# Tuning a minibinder against a Trichomonas actin-binding protein

The starting design is a helical minibinder of 79 residues that lays its first two helices against a cofilin/tropomyosin-type actin-binding protein from Trichomonas vaginalis.

Target sequence: MSDCSDPAIREAYEEVRKDDIDTNWLLITYAEGSDKVWTLVGKGNGGLDELKEHLNENFRGFGYLRCTTGDELSVRSKFVFITFCGDKVRLIHRTKLTVHKADVIRVIEQISISVDVSHVNDLTMEDINARLNKAGGAHYTN

Starting binder: LRLIIFIKKLQREIRDILREIREYDREELEDFKEDLERFEEFLREEARGSPNGRNSREYMKEFEKLIDEAIRELERVIR

Structure prediction before any mutation:
């Protein structure tokens, strides 16, 4: 299994989960030279577009994104867990990513939906909103 | 169910790795075997701790069987 105990990851998770903090995404991958230890790639308040700047054909890891409504009367947050495994990642490493997901979700616990993508262009708010509508029936942005 | 689709995808990936087993070196195969062994322990713990563990055990039982078969094949090749 893998080690997801780096405090930076839990701290970023709590920032994204809290509605009163601007941080709305985080991204993790394996630490350099390891496929057993998770590290924080980044976090920010620029939404999915900012998260996607870190993704490419060789990237493997997990993202976490807060989507919120702009409705002043009802502010609702939904949390998207993103599994990204670029299509140049070898099959054995793709499978290990899936197995190690169990360690990550013990830290990143609040998940509304999960998406699994292999291409940056497939990761869109349009697709995320469609999936959230099946689960909750509201339009979401970030 | 999304769980069933996930299990089928993972089963196919494991079978594909075993079919291409000669494409991987000894260190890669030993590491993969260790991950499968620990994942199997995780699945057993989830089944015991879940209020719905009995109802979902049939799906997990077939998956555990695949994991056990994969571990045995990896051990045979690694030796």

On the binder's first helix, Phe6 and Leu10 rest on target Thr98, Lys9 pairs with target Asp116, and Glu13 and Ile17 lie against target Leu91 and Thr95. The second helix offers carboxylates to target Lys36, Arg90 and Lys96, and phenylalanines to target Ile92, Val99 and Ala102.

All structures and binding outcomes here are computed, not measured. Each mutant is built on, and compared with, the best design so far, called the reference.

## Mutant 1

Do glutamine in place of Glu13, arginine in place of Tyr24 and leucine in place of Phe42 affect binding at all? Yes, they are predicted to weaken it. The original residues touch target Leu91, Ile92 and Ala102, respectively, but the mutant has no reliable pose from which to assign blame.

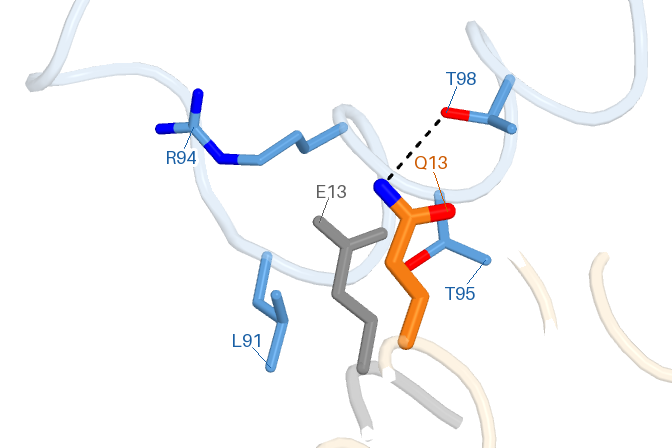
Glutamine (orange) in place of Glu13 (gray), with target Leu91, Arg94, Thr95 and Thr98 (blue). Throughout, dashed lines are the polar contacts of just the one model drawn; the text goes by what most predictions agree on, which may be fewer bonds.

## Mutant 2

Do serine in place of Asp35, lysine in place of Glu37 and tyrosine in place of Arg38 cost any binding? No, predicted binding holds, and the reference stays. Ser35 gives up salt bridges to target Lys36 and Lys96. Tyr38 may compensate by removing a positive charge near Lys36 and hydrogen-bonding to target Asp103.

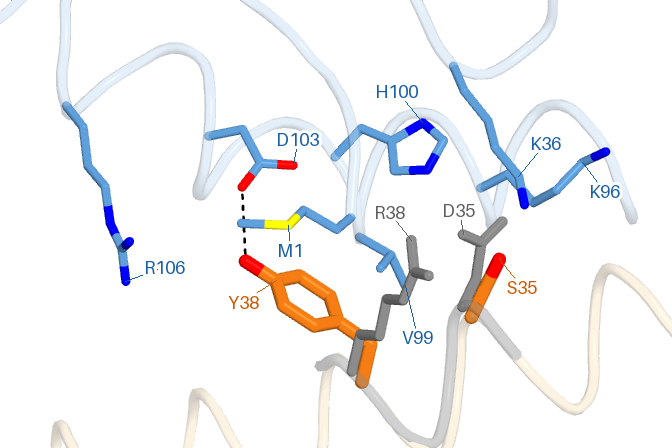
Serine in place of Asp35 and tyrosine in place of Arg38, near target Met1, Lys36, Lys96, His100 and Asp103.

## Mutant 3

Is the mutant with alanine in place of Leu10 and leucine in place of Phe32 a downgrade? No, it is a predicted upgrade and becomes the reference. Both smaller side chains touch the target less, while Glu13 shifts its hydrogen bond from target Thr95 to Thr98. Less bulk may let the helices settle differently.

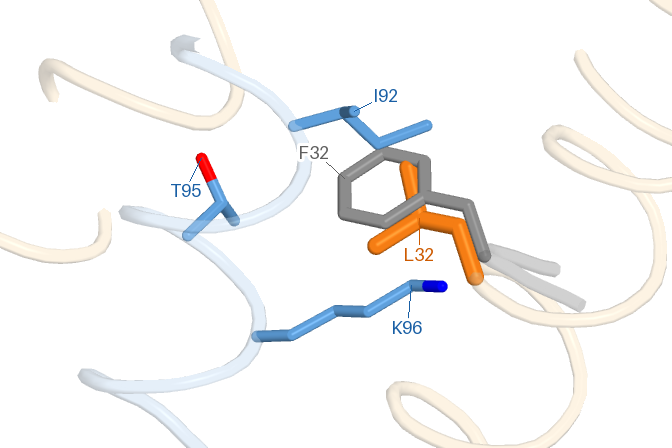
Leucine in place of Phe32, with target Ile92, Thr95 and Lys96.

## Mutant 4

What happens to affinity with aspartate in place of Phe6 and phenylalanine in place of Tyr24? Predicted affinity rises, and both changes carry forward. Asp6 loses the packing on target Lys101, while Phe24 stays on target Ile92 and Asp16 gains contact with target Leu91. Shedding the tyrosine hydroxyl may suit that nonpolar patch.

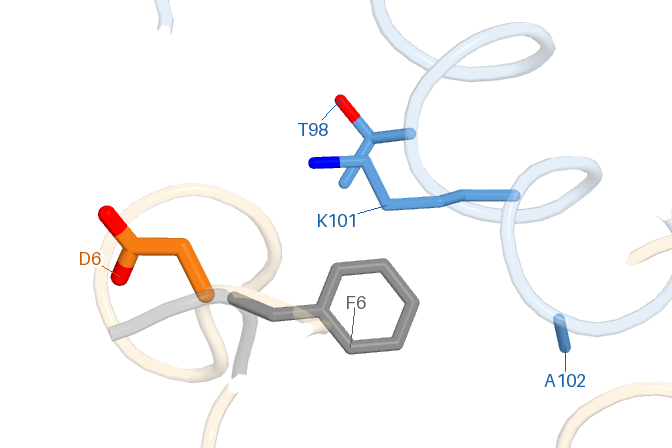
Aspartate in place of Phe6, with target Thr98, Lys101 and Ala102.

## Mutant 5

Does arginine in place of both Lys9 and Glu13 make the binder stick better? No, modelled binding is worse. Arg9 preserves the salt bridge to target Asp116, but Arg13 brings a positive charge beside target Arg94, making repulsion the likelier cause.

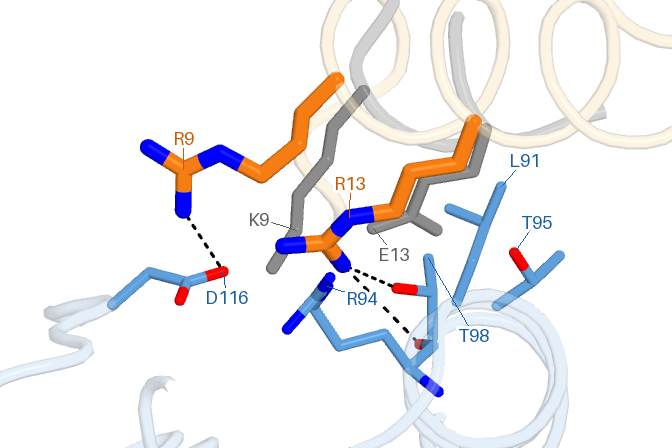
Arginines in place of Lys9 and Glu13, near target Leu91, Arg94, Thr95, Thr98 and Asp116.

## Mutant 6

Do asparagine in place of Glu13 and glutamine in place of Glu34 do anything to binding? Yes, they weaken it in the prediction. The shorter Asn13 no longer reaches target Arg94 or Thr98, which probably matters more than position 34, where either residue only grazes target Lys36.

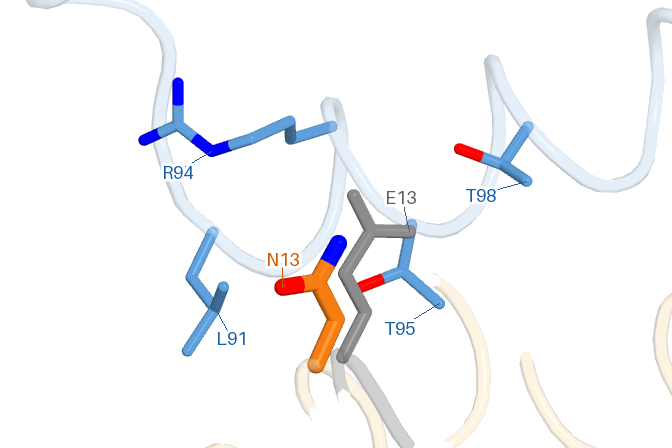
Asparagine in place of Glu13, with target Leu91, Arg94, Thr95 and Thr98.

## Mutant 7

Is there a cost to phenylalanine in place of Ile4 and asparagine in place of Ala10? Yes, some predicted binding is lost. Ile4 packs on target Ile105 and Ile111, whereas Phe4 finds no lasting contact. Asn10 gains a hydrogen bond to target Thr98, apparently too little to offset packing lost here and along both helices.

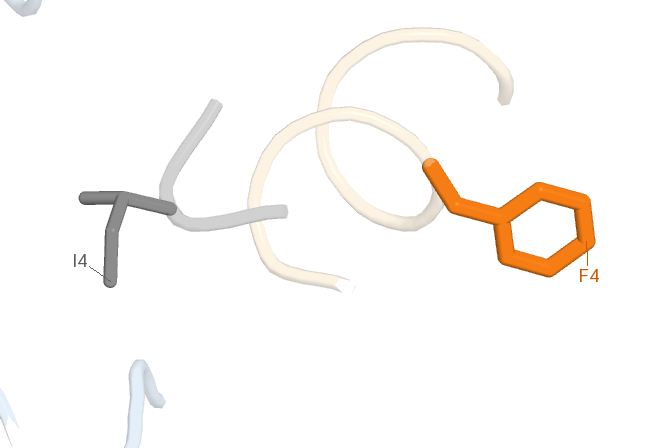
Phenylalanine in place of Ile4, with the old binder laid onto the new pose and no target residue close enough to draw.

## Mutant 8

Should arginine in place of Ile5, with asparagine in place of Glu13, count as a downgrade? Yes, a predicted downgrade. Arg5 abandons the nonpolar contact with target Ala102 and Ile105, and Asn13 again falls short of target Arg94 and Thr98. Two setbacks sharing Asn13 cast suspicion on it, though neither isolates it.

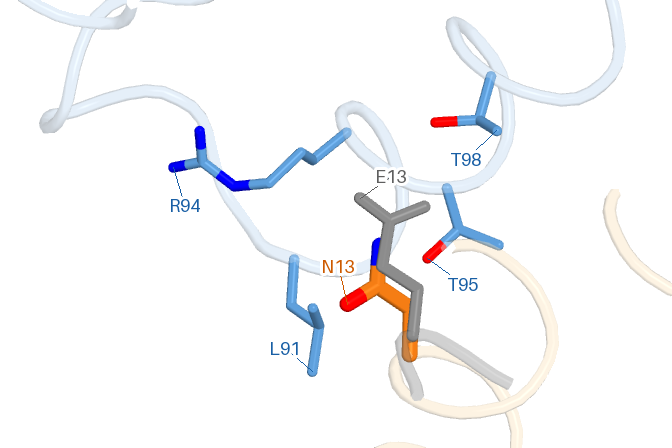
Asparagine in place of Glu13, beside target Leu91, Arg94, Thr95 and Thr98.

## Mutant 9

How does affinity respond to leucine in place of Glu13 and histidine in place of Arg38? Computed affinity rises, giving a new reference. Leu13 packs on target Arg94 and Thr95 without glutamate's hydrogen bond, and His38 keeps the contact with target Met1. Leucine may suit the carbon-rich parts of those neighbors while sparing the cost of burying a charge.

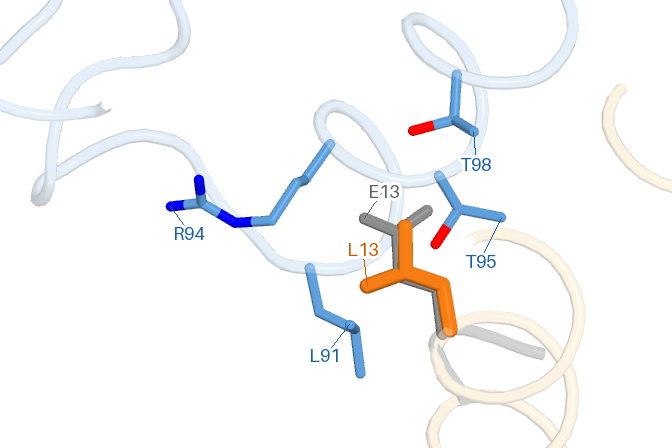
Leucine in place of Glu13, with target Leu91, Arg94, Thr95 and Thr98.

## Mutant 10

Does asparagine in place of both Asp35 and Phe39 improve the binder's hold? No, predicted binding is far worse. Asn35 keeps its hydrogen bonds but loses the salt bridge to target Lys36. Asn39 leaves target Ala102 and sets a polar amide against target Val99. Since mutant 2 tolerates losing Asp35, the missing ring is the stronger suspect.

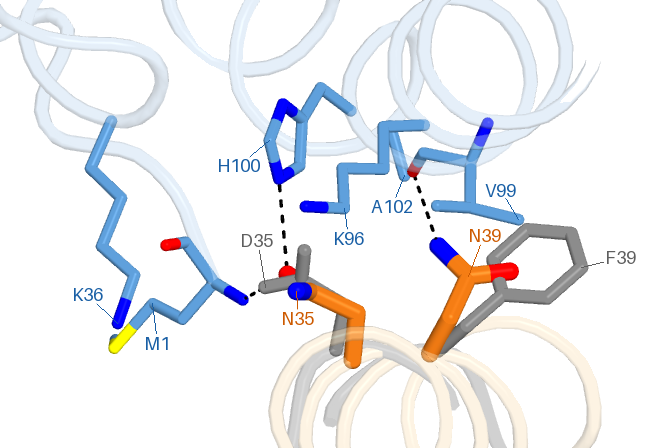
Asparagines in place of Asp35 and Phe39, near target Met1, Lys36, Lys96, Val99, His100 and Ala102.

## Mutant 11

Do tryptophan in place of Glu23 and valine in place of Phe24 matter for binding? Yes, they are predicted to weaken it greatly. Trp23 loses glutamate's faint contact with target Arg90. Val24 still touches target Ile92, though presumably covering less of it than a ring does. The contacts alone do not explain so large a drop.

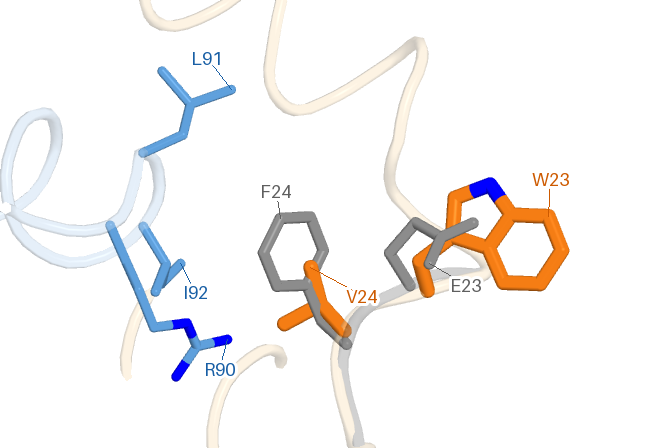
Tryptophan in place of Glu23 and valine in place of Phe24, with target Arg90, Leu91 and Ile92.

## Mutant 12

Do tryptophan in place of Asp6 and valine in place of Ile17 cost anything? No, predicted binding improves, and this becomes the reference. Where aspartate only brushes target Thr98, Trp6 hydrogen-bonds to its backbone and spreads over target Lys101, Ala102 and Ile105. That plausibly outweighs Val17 leaving target Ile92 and binder Ile4 losing its contacts.

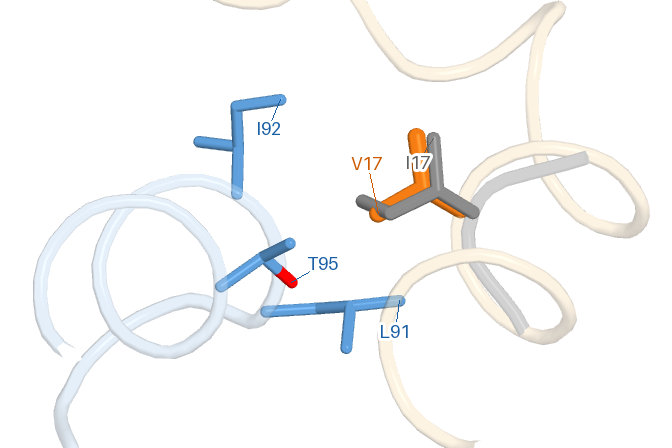
Valine in place of Ile17, with target Leu91, Ile92 and Thr95.

## Mutant 13

Is the mutant with phenylalanine in place of Leu13 and tyrosine in place of Phe24 a step down? Yes, the prediction is a downgrade. Phe13 touches the same residues as leucine, though binder Lys9 leaves target Thr98, perhaps through crowding. Tyr24 trades target Leu91 for Arg90. Together with mutant 4, this hints that the hydroxyl is unhelpful.

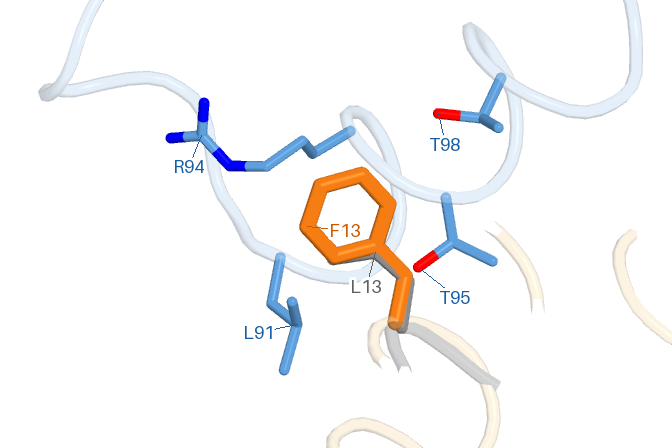
Phenylalanine in place of Leu13, with target Leu91, Arg94, Thr95 and Thr98.

## Mutant 14

What becomes of affinity with tyrosine in place of Leu1 and glutamate in place of Asp16? Predicted affinity holds steady, and neither change is kept. Glu16 rests on target Leu91 as aspartate does. Tyr1 adds contact with target Ile105, but packing from a potentially mobile chain end may be worth little.

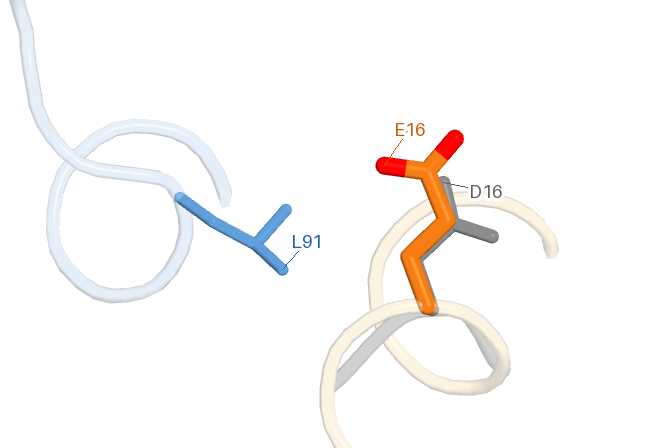
Glutamate in place of Asp16, with target Leu91.

## Mutant 15

Do isoleucine in place of Arg2 and tryptophan in place of Glu20 make the binder stick better? No, modelled binding is much worse. In the reference, Arg2 only skims target Ile111 and Ser114, and Glu20 skims target Leu91. The mutant yields no trustworthy pose, so the cause remains open.

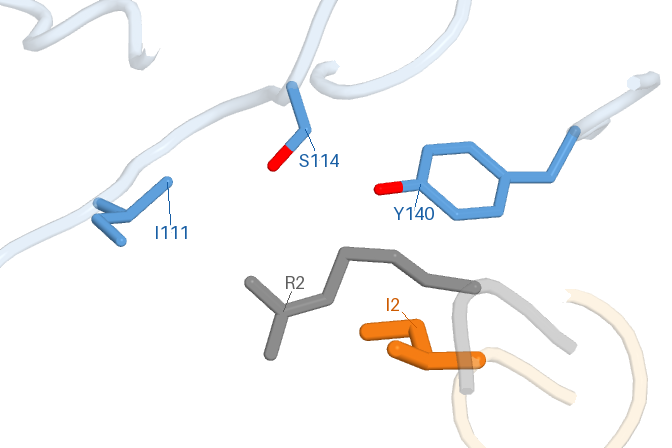
Isoleucine in place of Arg2, with the mutant laid onto the earlier design's pose near target Ile111, Ser114 and Tyr140.

## Mutant 16

Do glutamate in place of Arg2, isoleucine in place of Glu64 and leucine in place of Ile78 do anything to binding? Yes, they are predicted to strengthen it, and all join the reference. Glu2 settles on target Ser114, which arginine only grazes. The other changes lie on the third helix without steady target contact, so any contribution is probably indirect.

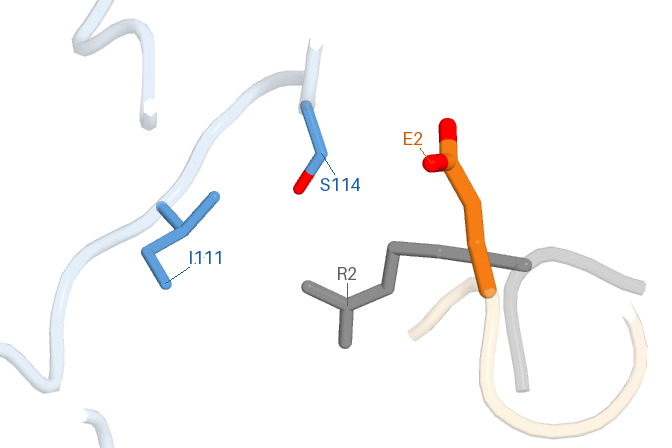
Glutamate in place of Arg2, with target Ile111 and Ser114.

## Mutant 17

Do serine in place of Leu13 and proline in place of Asp16 cost any binding? Yes, the predicted loss is large. Ser13 hydrogen-bonds to target Thr95 but surrenders the packing on target Arg94 and Thr98. Pro16 still touches target Leu91, yet lacks a backbone amide hydrogen and may distort the helix. Binder Glu45 also loses its salt bridge to target Arg106.

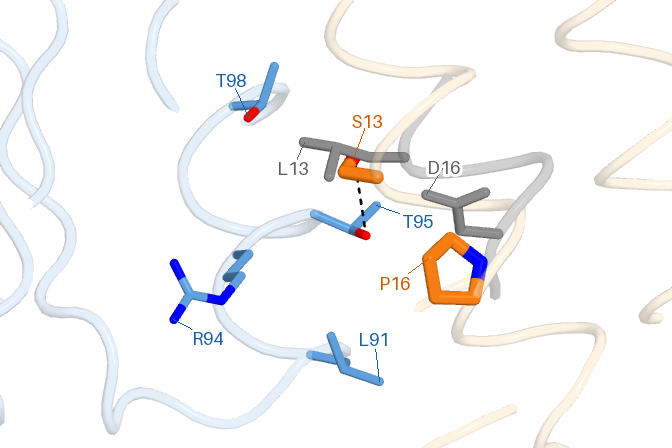
Serine in place of Leu13 and proline in place of Asp16, with target Leu91, Arg94, Thr95 and Thr98.

## What this target wants

The best design is mutant 16, which accumulates the changes of mutants 3, 4, 9 and 12 along with its own. It has a confidently modelled interface and is predicted to bind far better than the start.

Final binder: LELIIWIKKAQRLIRDVLREIREFDREELEDLKEDLEHFEEFLREEARGSPNGRNSREYMKEFIKLIDEAIRELERVLR

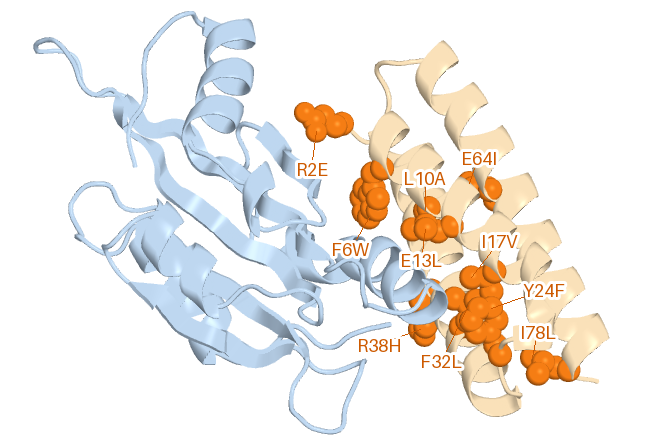
The final complex, with the target pale blue, the binder pale orange and side chains that differ from the start as orange spheres.

Every mutant combines changes, so preferences at single positions are inferences. The predictions favor largely nonpolar cover for the target's helical surface from Leu91 to Ile105. On the binder, that means tryptophan at 6 for both packing and a backbone hydrogen bond, medium-sized leucine at 13, and phenylalanines at 24 and 39 over target Ile92 and Val99. Phe42 covers target Ala102, and modest side chains suffice at 10, 17 and 32.

Around this patch, the favored design matches charges: binder Lys9 with target Asp116, Glu28 with target Arg90, Asp31 and Asp35 with target Lys36 and Lys96, and Glu45 with target Arg106. Of these, Asp35 appears replaceable in at least one setting.

The predictions argue against a positive, short polar or aromatic residue at binder position 13, against giving up phenylalanine at 24 or 39, and against proline within the first helix. They also caution against trading nonpolar packing for a new hydrogen bond, which accompanies weaker computed binding in mutants 7 and 17.